# Exploring a nanobody interface with a DUF4864 protein

The target is a bacterial DUF4864 domain-containing protein.

Target sequence: MRKIGMLTTLILANVTVAHAEAQAVFGRLASAPVQQFNQQIRQASHQQQHWVNDYREVALRFVGHGDIPSRIHAQQLDNDLVLSVALDGSKSDMIYILTLYRNDNLWQMREAEMGWRCQGQDSFTPVPCP

Starting nanobody, numbered sequentially along the chain: EVQLVESGGGVVQPGGSLRLSCAASGFIFRAQKLYWYRQAAGIERELIARISYDGYAYYVDSVKGRFTISRDNSENTMYLQMNSLRAEDTGLYYCAAREFIFSTGRIYKYWGQGTLVTVSS

Here is the predicted structure of the unmutated complex.
Amino acid sequence: MRKIGMLTTLILANVTVAHAEAQAVFGRLASAPVQQFNQQIRQASHQQQHWVNDYREVALRFVGHGDIPSRIHAQQLDNDLVLSVALDGSKSDMIYILTLYRNDNLWQMREAEMGWRCQGQDSFTPVPCP
Amino acid sequence: EVQLVESGGGVVQPGGSLRLSCAASGFIFRAQKLYWYRQAAGIERELIARISYDGYAYYVDSVKGRFTISRDNSENTMYLQMNSLRAEDTGLYYCAAREFIFSTGRIYKYWGQGTLVTVSS
């Protein structure tokens, strides 16, 4: 845990380090699925379904991997709520990055991104692992 | 090391145009979401535009139709074309690149030092 001594110090100045995540390539999902999901949110709200009020529930419903443990981190950025949904799959790490905004007291999705990090790799890719 | 270096700032008349550049190194440029921010005196730094790795752009309302963000992945350079400039556009302009930390799920940004744009008659 505290083995971050010299290497961590050099890492703060060094290009070759964990900033290899900056080497990740995510895919932006097409606008049509995102807008279709926003329509589902609006219909569900009209039907008084409570999941639309909880951004974590919104995220998990969009992602659709309810049987895989997930870690959700929420961060307010530039008037949007940005969620990372990390999924621990058997063959790869999967990440969704979901950008939500508040419109008329309803959560709506502005965009969604996805990435895969395959075993033995340091970076994310926009396509599933082989 | 990650470096972002802005250029192209200067003094311009209202109604004029400027093109800002952001030269990047130390990361996979074509893979990253990129941003322009500006900071007027006494105000917090504000987002004005962002561009996804596939070229999809988003603008805040105050600059829509006047500013255009773009990227040239072969030159590792992002641009901001600013037209119909107003006094209110005066400020320090910063480029930024997204960093995602998988272990925590947090998003951080790398920042340039900024380039000054002054719109005055």

Every structure and outcome here is computed, and none is measured.

## Round 1: Ser52Met

The binder's Ser52, in CDR2, only grazes target Arg28 and Glu111. What happens with a longer methionine?

Predicted affinity rises sharply, and this design becomes the current lead. Met52 rests against target Arg28, Glu111 and Glu113, probably filling space beside the carbon stems of these charged side chains.

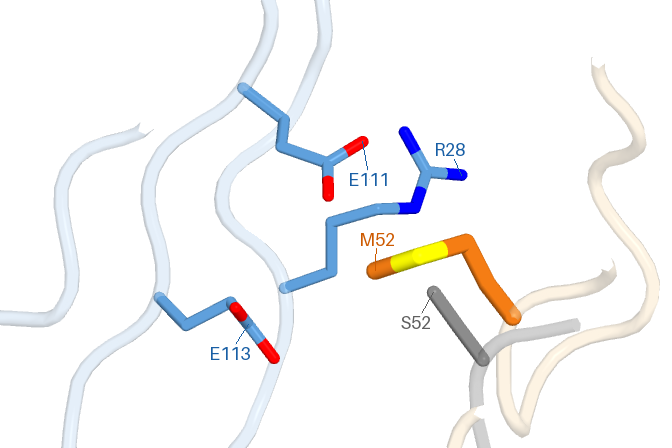
Ser52Met near target Arg28, Glu111 and Glu113, with the old side chain gray, the new one orange and target residues blue. Here and below, any dashes link polar atoms that lie close in one sampled model; the text counts only contacts that most of the models share.

## Round 2: Ile28Thr

In CDR1, Ile28 lies against target Gln23 and shares a backbone hydrogen bond with it. Does a smaller, polar threonine make a difference?

Computed binding hardly moves, so isoleucine stays. Thr28 only brushes Gln23, suggesting that this contact contributes little.

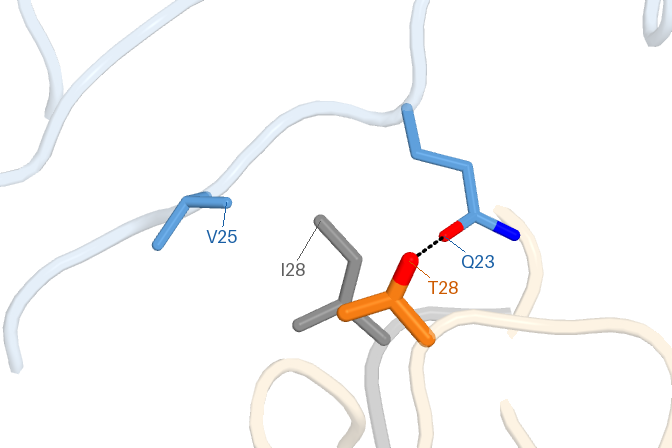
Ile28Thr beside target Gln23 and Val25.

## Round 3: Phe100Ser

Phe100 in CDR3 nestles among target Phe26, Ser84, Ile95 and Ile97. Can serine take its place?

The calculation strongly disfavors it. The variant cannot be placed reliably on the target, so its contacts are unknown. Serine is presumably too small and polar to cover this largely hydrophobic patch.

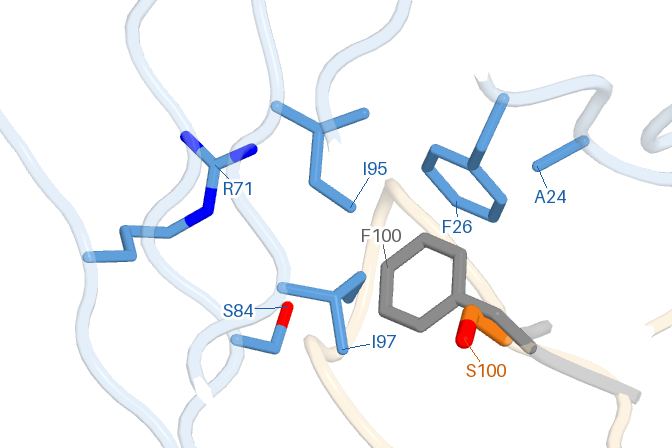
Phe100Ser with target Phe26, Ser84, Ile95 and Ile97.

## Round 4: Ile107Leu

CDR3's Ile107 touches target Leu77 and Val82 and makes a backbone hydrogen bond to Gln75. How does its isomer leucine compare?

It is predicted to bind more weakly. Leu107 keeps the same partners, so the contacts do not explain the loss. Isoleucine's branching near the backbone may better suit an extended conformation.

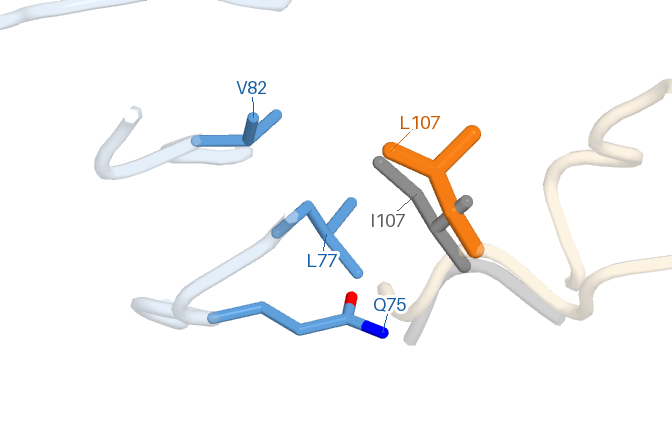
Ile107Leu beside target Gln75, Leu77 and Val82.

## Round 5: Gly105Lys

Gly105 in CDR3 forms a backbone hydrogen bond with target Ser84. What does adding a lysine side chain do?

Computed binding goes down steeply. Lys105 keeps the bond and reaches target His73 and Ala86, but brings its positive charge close to Arg71. Repulsion is a likely cause, and the binder's Arg50 also loses a salt bridge to target Asp80.

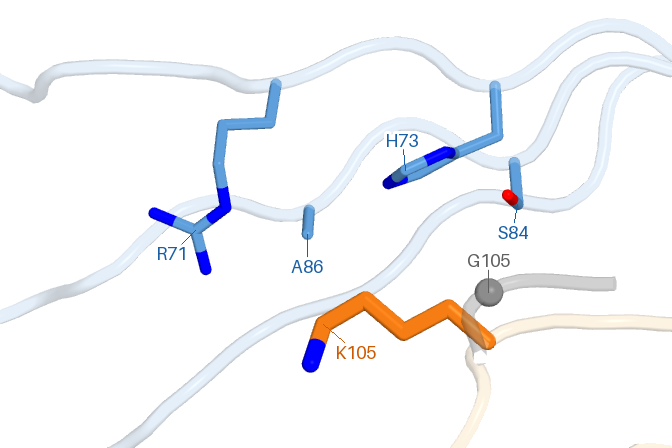
Gly105Lys among target Arg71, His73, Ser84 and Ala86.

## Round 6: Thr104Pro

Next door in CDR3, Thr104 has only glancing contact with target Arg71 and His73. How does a rigid proline fare?

It underperforms badly in silico. Pro104 leans on His73 and has a backbone hydrogen bond to Arg71, which leaves the drop unexplained. Its ring may restrict the loop's shape unfavorably.

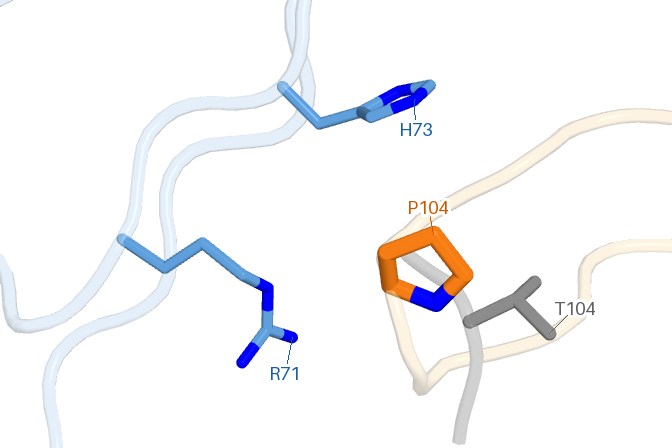
Thr104Pro near target Arg71 and His73.

## Round 7: Asp54Tyr

Asp54 in CDR2 forms a salt bridge with target Arg28. What if an aromatic ring replaces the charge?

Predicted affinity falls sharply, and no dependable bound arrangement emerges. Losing the charge pair is a plausible reason, though tyrosine's bulk could also contribute.

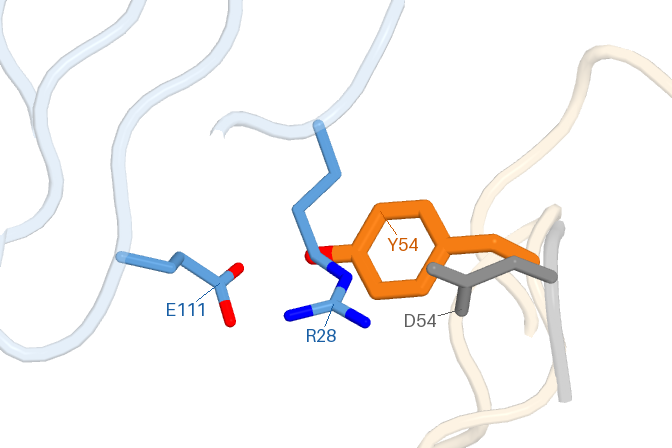
Asp54Tyr, laid onto the earlier design's pose, with target Arg28 and Glu111.

## Round 8: Tyr53Trp

CDR2's Tyr53 lies across target Phe26, Gly27, Arg28 and Glu113, hydrogen bonding to Glu113 and the Arg28 backbone. What comes of a larger ring system?

Tryptophan is disfavored by the calculation. It shifts to target Val25 and Pro126 and bonds to the Phe26 backbone. These contacts apparently cannot make up for tyrosine's fit and hydrogen bonds.

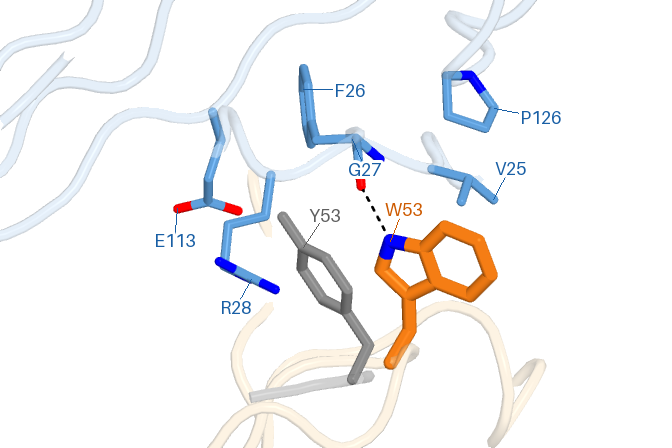
Tyr53Trp with target Val25, Phe26, Arg28, Glu113 and Pro126.

## Round 9: Tyr58Trp

Tyr58, also in CDR2, rests on target Arg110. How does the same replacement play out here?

Predicted affinity is essentially unchanged, and the current lead keeps tyrosine. Trp58 also lies against Arg110, so either aromatic face seems to serve.

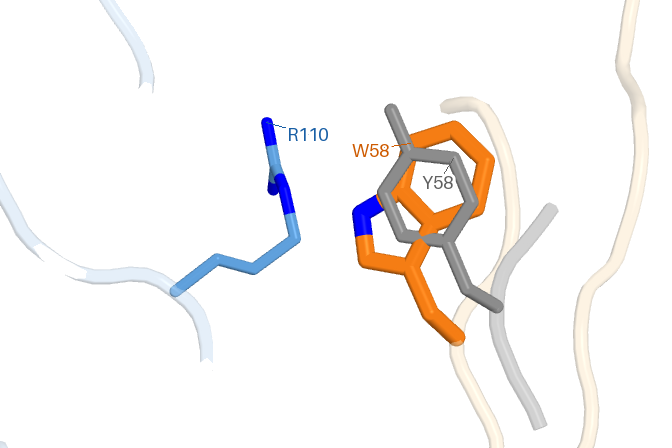
Tyr58Trp beside target Arg110.

## Round 10: Gly105Pro

Back in CDR3, Gly105 has its backbone hydrogen bond to target Ser84. What follows when the most flexible residue becomes the most constrained?

Computed binding goes down. Pro105 touches target His73 and Ser84, but the hydrogen bond is gone. Proline has no backbone NH to donate, which may account for the result.

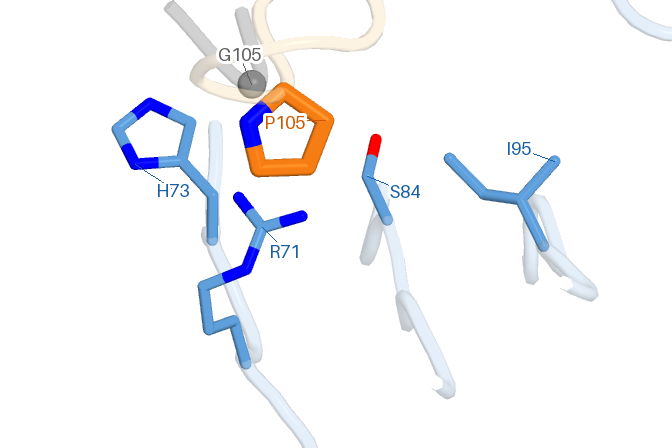
Gly105Pro among target Arg71, His73, Ser84 and Ile95.

## Round 11: Arg50Ile

Arg50 in CDR2 forms salt bridges with target Asp80 and Glu111, yet sits near the like-charged Arg110. Which way does a neutral isoleucine tip the balance?

The variant is predicted to bind more weakly. Ile50 makes no lasting contact with the target, suggesting that arginine's salt bridges outweigh the nearby repulsion.

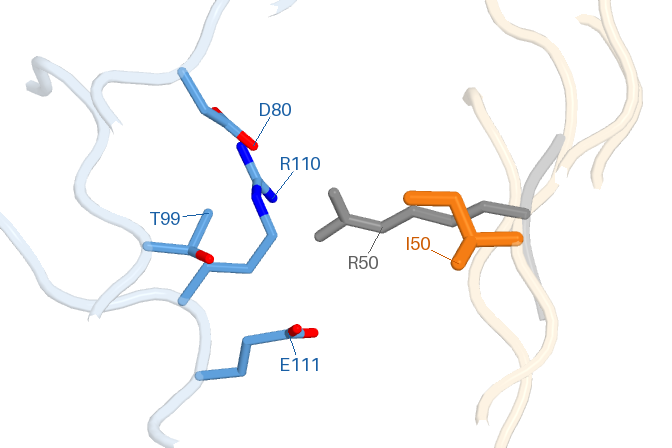
Arg50Ile with target Asp80, Arg110 and Glu111.

## Round 12: Tyr53Lys

The binder's Tyr53 covers target Phe26 through Arg28 and hydrogen bonds to the acidic Glu113. How does a positive lysine do there?

It underperforms the current lead in silico. Lys53 bonds to the Phe26 backbone and forms no salt bridge with Glu113. As with tryptophan, giving up tyrosine's particular packing and hydrogen bonds is the probable cost.

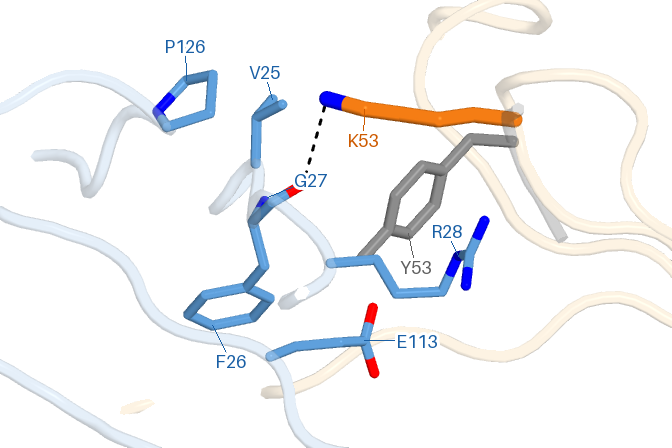
Tyr53Lys near target Phe26, Gly27, Arg28 and Glu113.

## Round 13: Gly105Leu

The binder's Gly105 still meets target Ser84 through a backbone hydrogen bond. What does a branched, nonpolar leucine do here?

This design is predicted to bind more tightly and becomes the current lead, with Met52 carried along. Leu105 preserves the bond and settles against target Arg71, His73 and Ala86. It appears to add packing without lysine's charge or proline's backbone constraint.

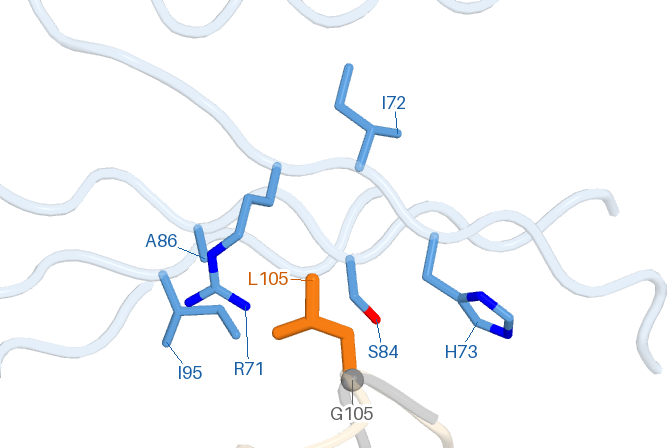
Gly105Leu among target Arg71, His73, Ser84 and Ala86.

## Round 14: Leu105Tyr

The binder's Leu105 now sits against target Arg71, His73 and Ala86. What about tyrosine, which is larger and carries a hydroxyl?

Predicted affinity falls a long way. Tyr105 keeps those contacts, reaches target Ile95 and hydrogen bonds to Arg71 and Arg117. However, the binder's Phe102 loses contact with target Arg117 and Glu21, so the bulky ring may be displacing its neighbor in the loop.

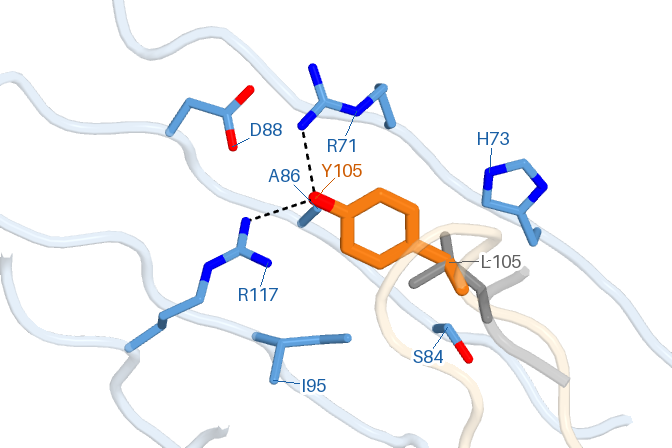
Leu105Tyr with target Arg71, His73, Ala86, Ile95 and Arg117.

## Round 15: Tyr56Phe

Tyr56 in CDR2 leans on target Arg28. Does removing its hydroxyl matter?

Computed binding stays about level, and the replacement is not carried forward. Phe56 also rests on Arg28, so the ring probably supplies what this contact needs.

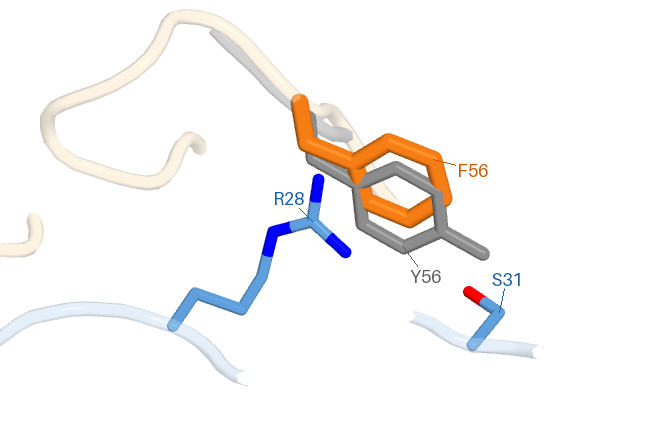
Tyr56Phe beside target Arg28 and Ser31.

## Round 16: Leu105Met

In CDR3, Leu105 touches target Arg71, His73 and Ala86. How does an unbranched methionine compare?

The calculation disfavors it. Met105 retains these partners and the backbone bond, and spreads onto target Ser84, Val85 and Ile95. The contacts offer no clear explanation, although ordering a more flexible side chain may carry a cost.

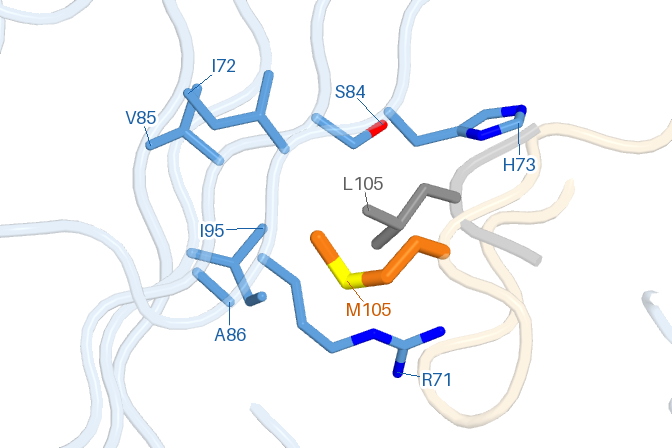
Leu105Met among target Arg71, His73, Ser84, Val85, Ala86 and Ile95.

## Round 17: Phe102Asp

CDR3's Phe102 lies against target Ile95, Arg117 and Phe124, with a backbone hydrogen bond to Glu21. What happens when aspartate offers that arginine an opposite charge?

Predicted affinity falls. Asp102 forms the salt bridge and still touches Phe124, but leaves Ile95, and both it and the binder's Ser103 lose their bonds to Glu21. The charge pair seems insufficient to repay those losses.

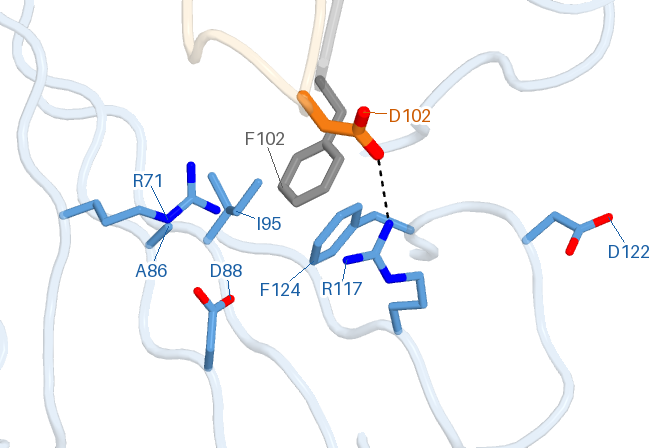
Phe102Asp with target Ile95, Arg117 and Phe124.

## Round 18: Phe100Val

In the current lead, Phe100 covers target Phe26, Ile95 and Ile97. Can valine, smaller but still hydrophobic, do the same job?

It is predicted to bind far more weakly. Val100 touches Phe26 and Ile97 but no longer reaches Ile95. Together with the serine result, this suggests that the patch needs a large side chain to cover it.

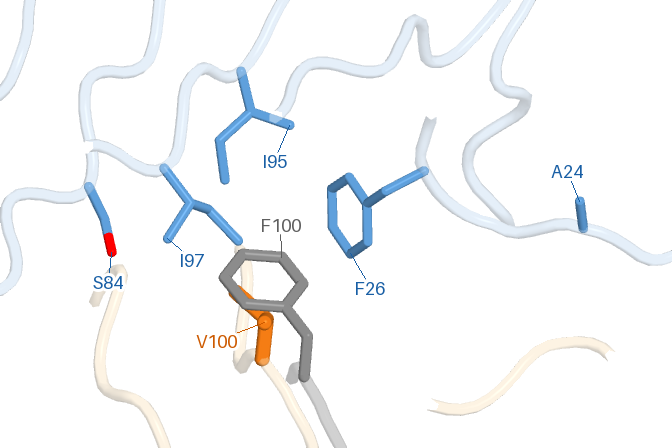
Phe100Val near target Phe26, Ile95 and Ile97.

## What this target wants from a binder

The best design overall comes from round 13. It carries Ser52Met and Gly105Leu, has a confidently modelled interface, and far outperforms the starting nanobody in silico.

Final sequence: EVQLVESGGGVVQPGGSLRLSCAASGFIFRAQKLYWYRQAAGIERELIARIMYDGYAYYVDSVKGRFTISRDNSENTMYLQMNSLRAEDTGLYYCAAREFIFSTLRIYKYWGQGTLVTVSS

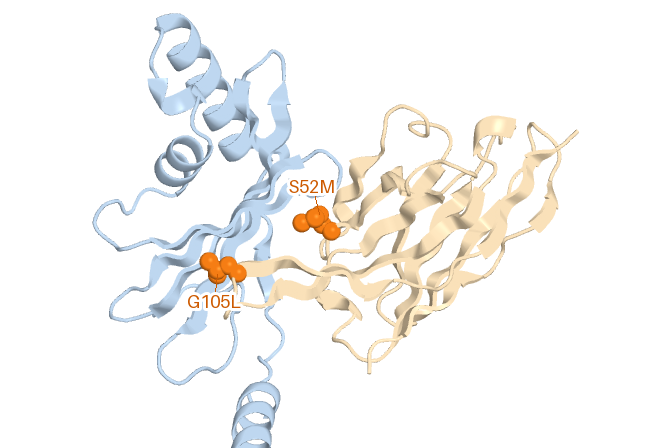
The final complex, with the target pale blue, the binder pale orange and side chains that differ from the start as orange spheres.

In CDR3, the predictions favor well-fitted hydrophobic side chains against the target's strands: a large ring at 100, phenylalanine over aspartate at 102, and isoleucine over leucine at 107. At 105 they favor leucine, which adds packing while keeping the backbone bond to target Ser84.

In CDR2, they favor methionine at 52, tyrosine at 53, and complementary charges, with Arg50 facing target Glu111 and Asp54 facing target Arg28. Binder positions 28, 56 and 58 tolerate the replacements tried, without clear gain.

The predictions argue against shrinking Phe100, swapping out Tyr53, removing the charge at 50 or 54, putting proline at 104 or 105, or placing lysine, tyrosine or methionine at 105. Extra contacts alone do not ensure higher predicted affinity, and shape and charge appear to matter more.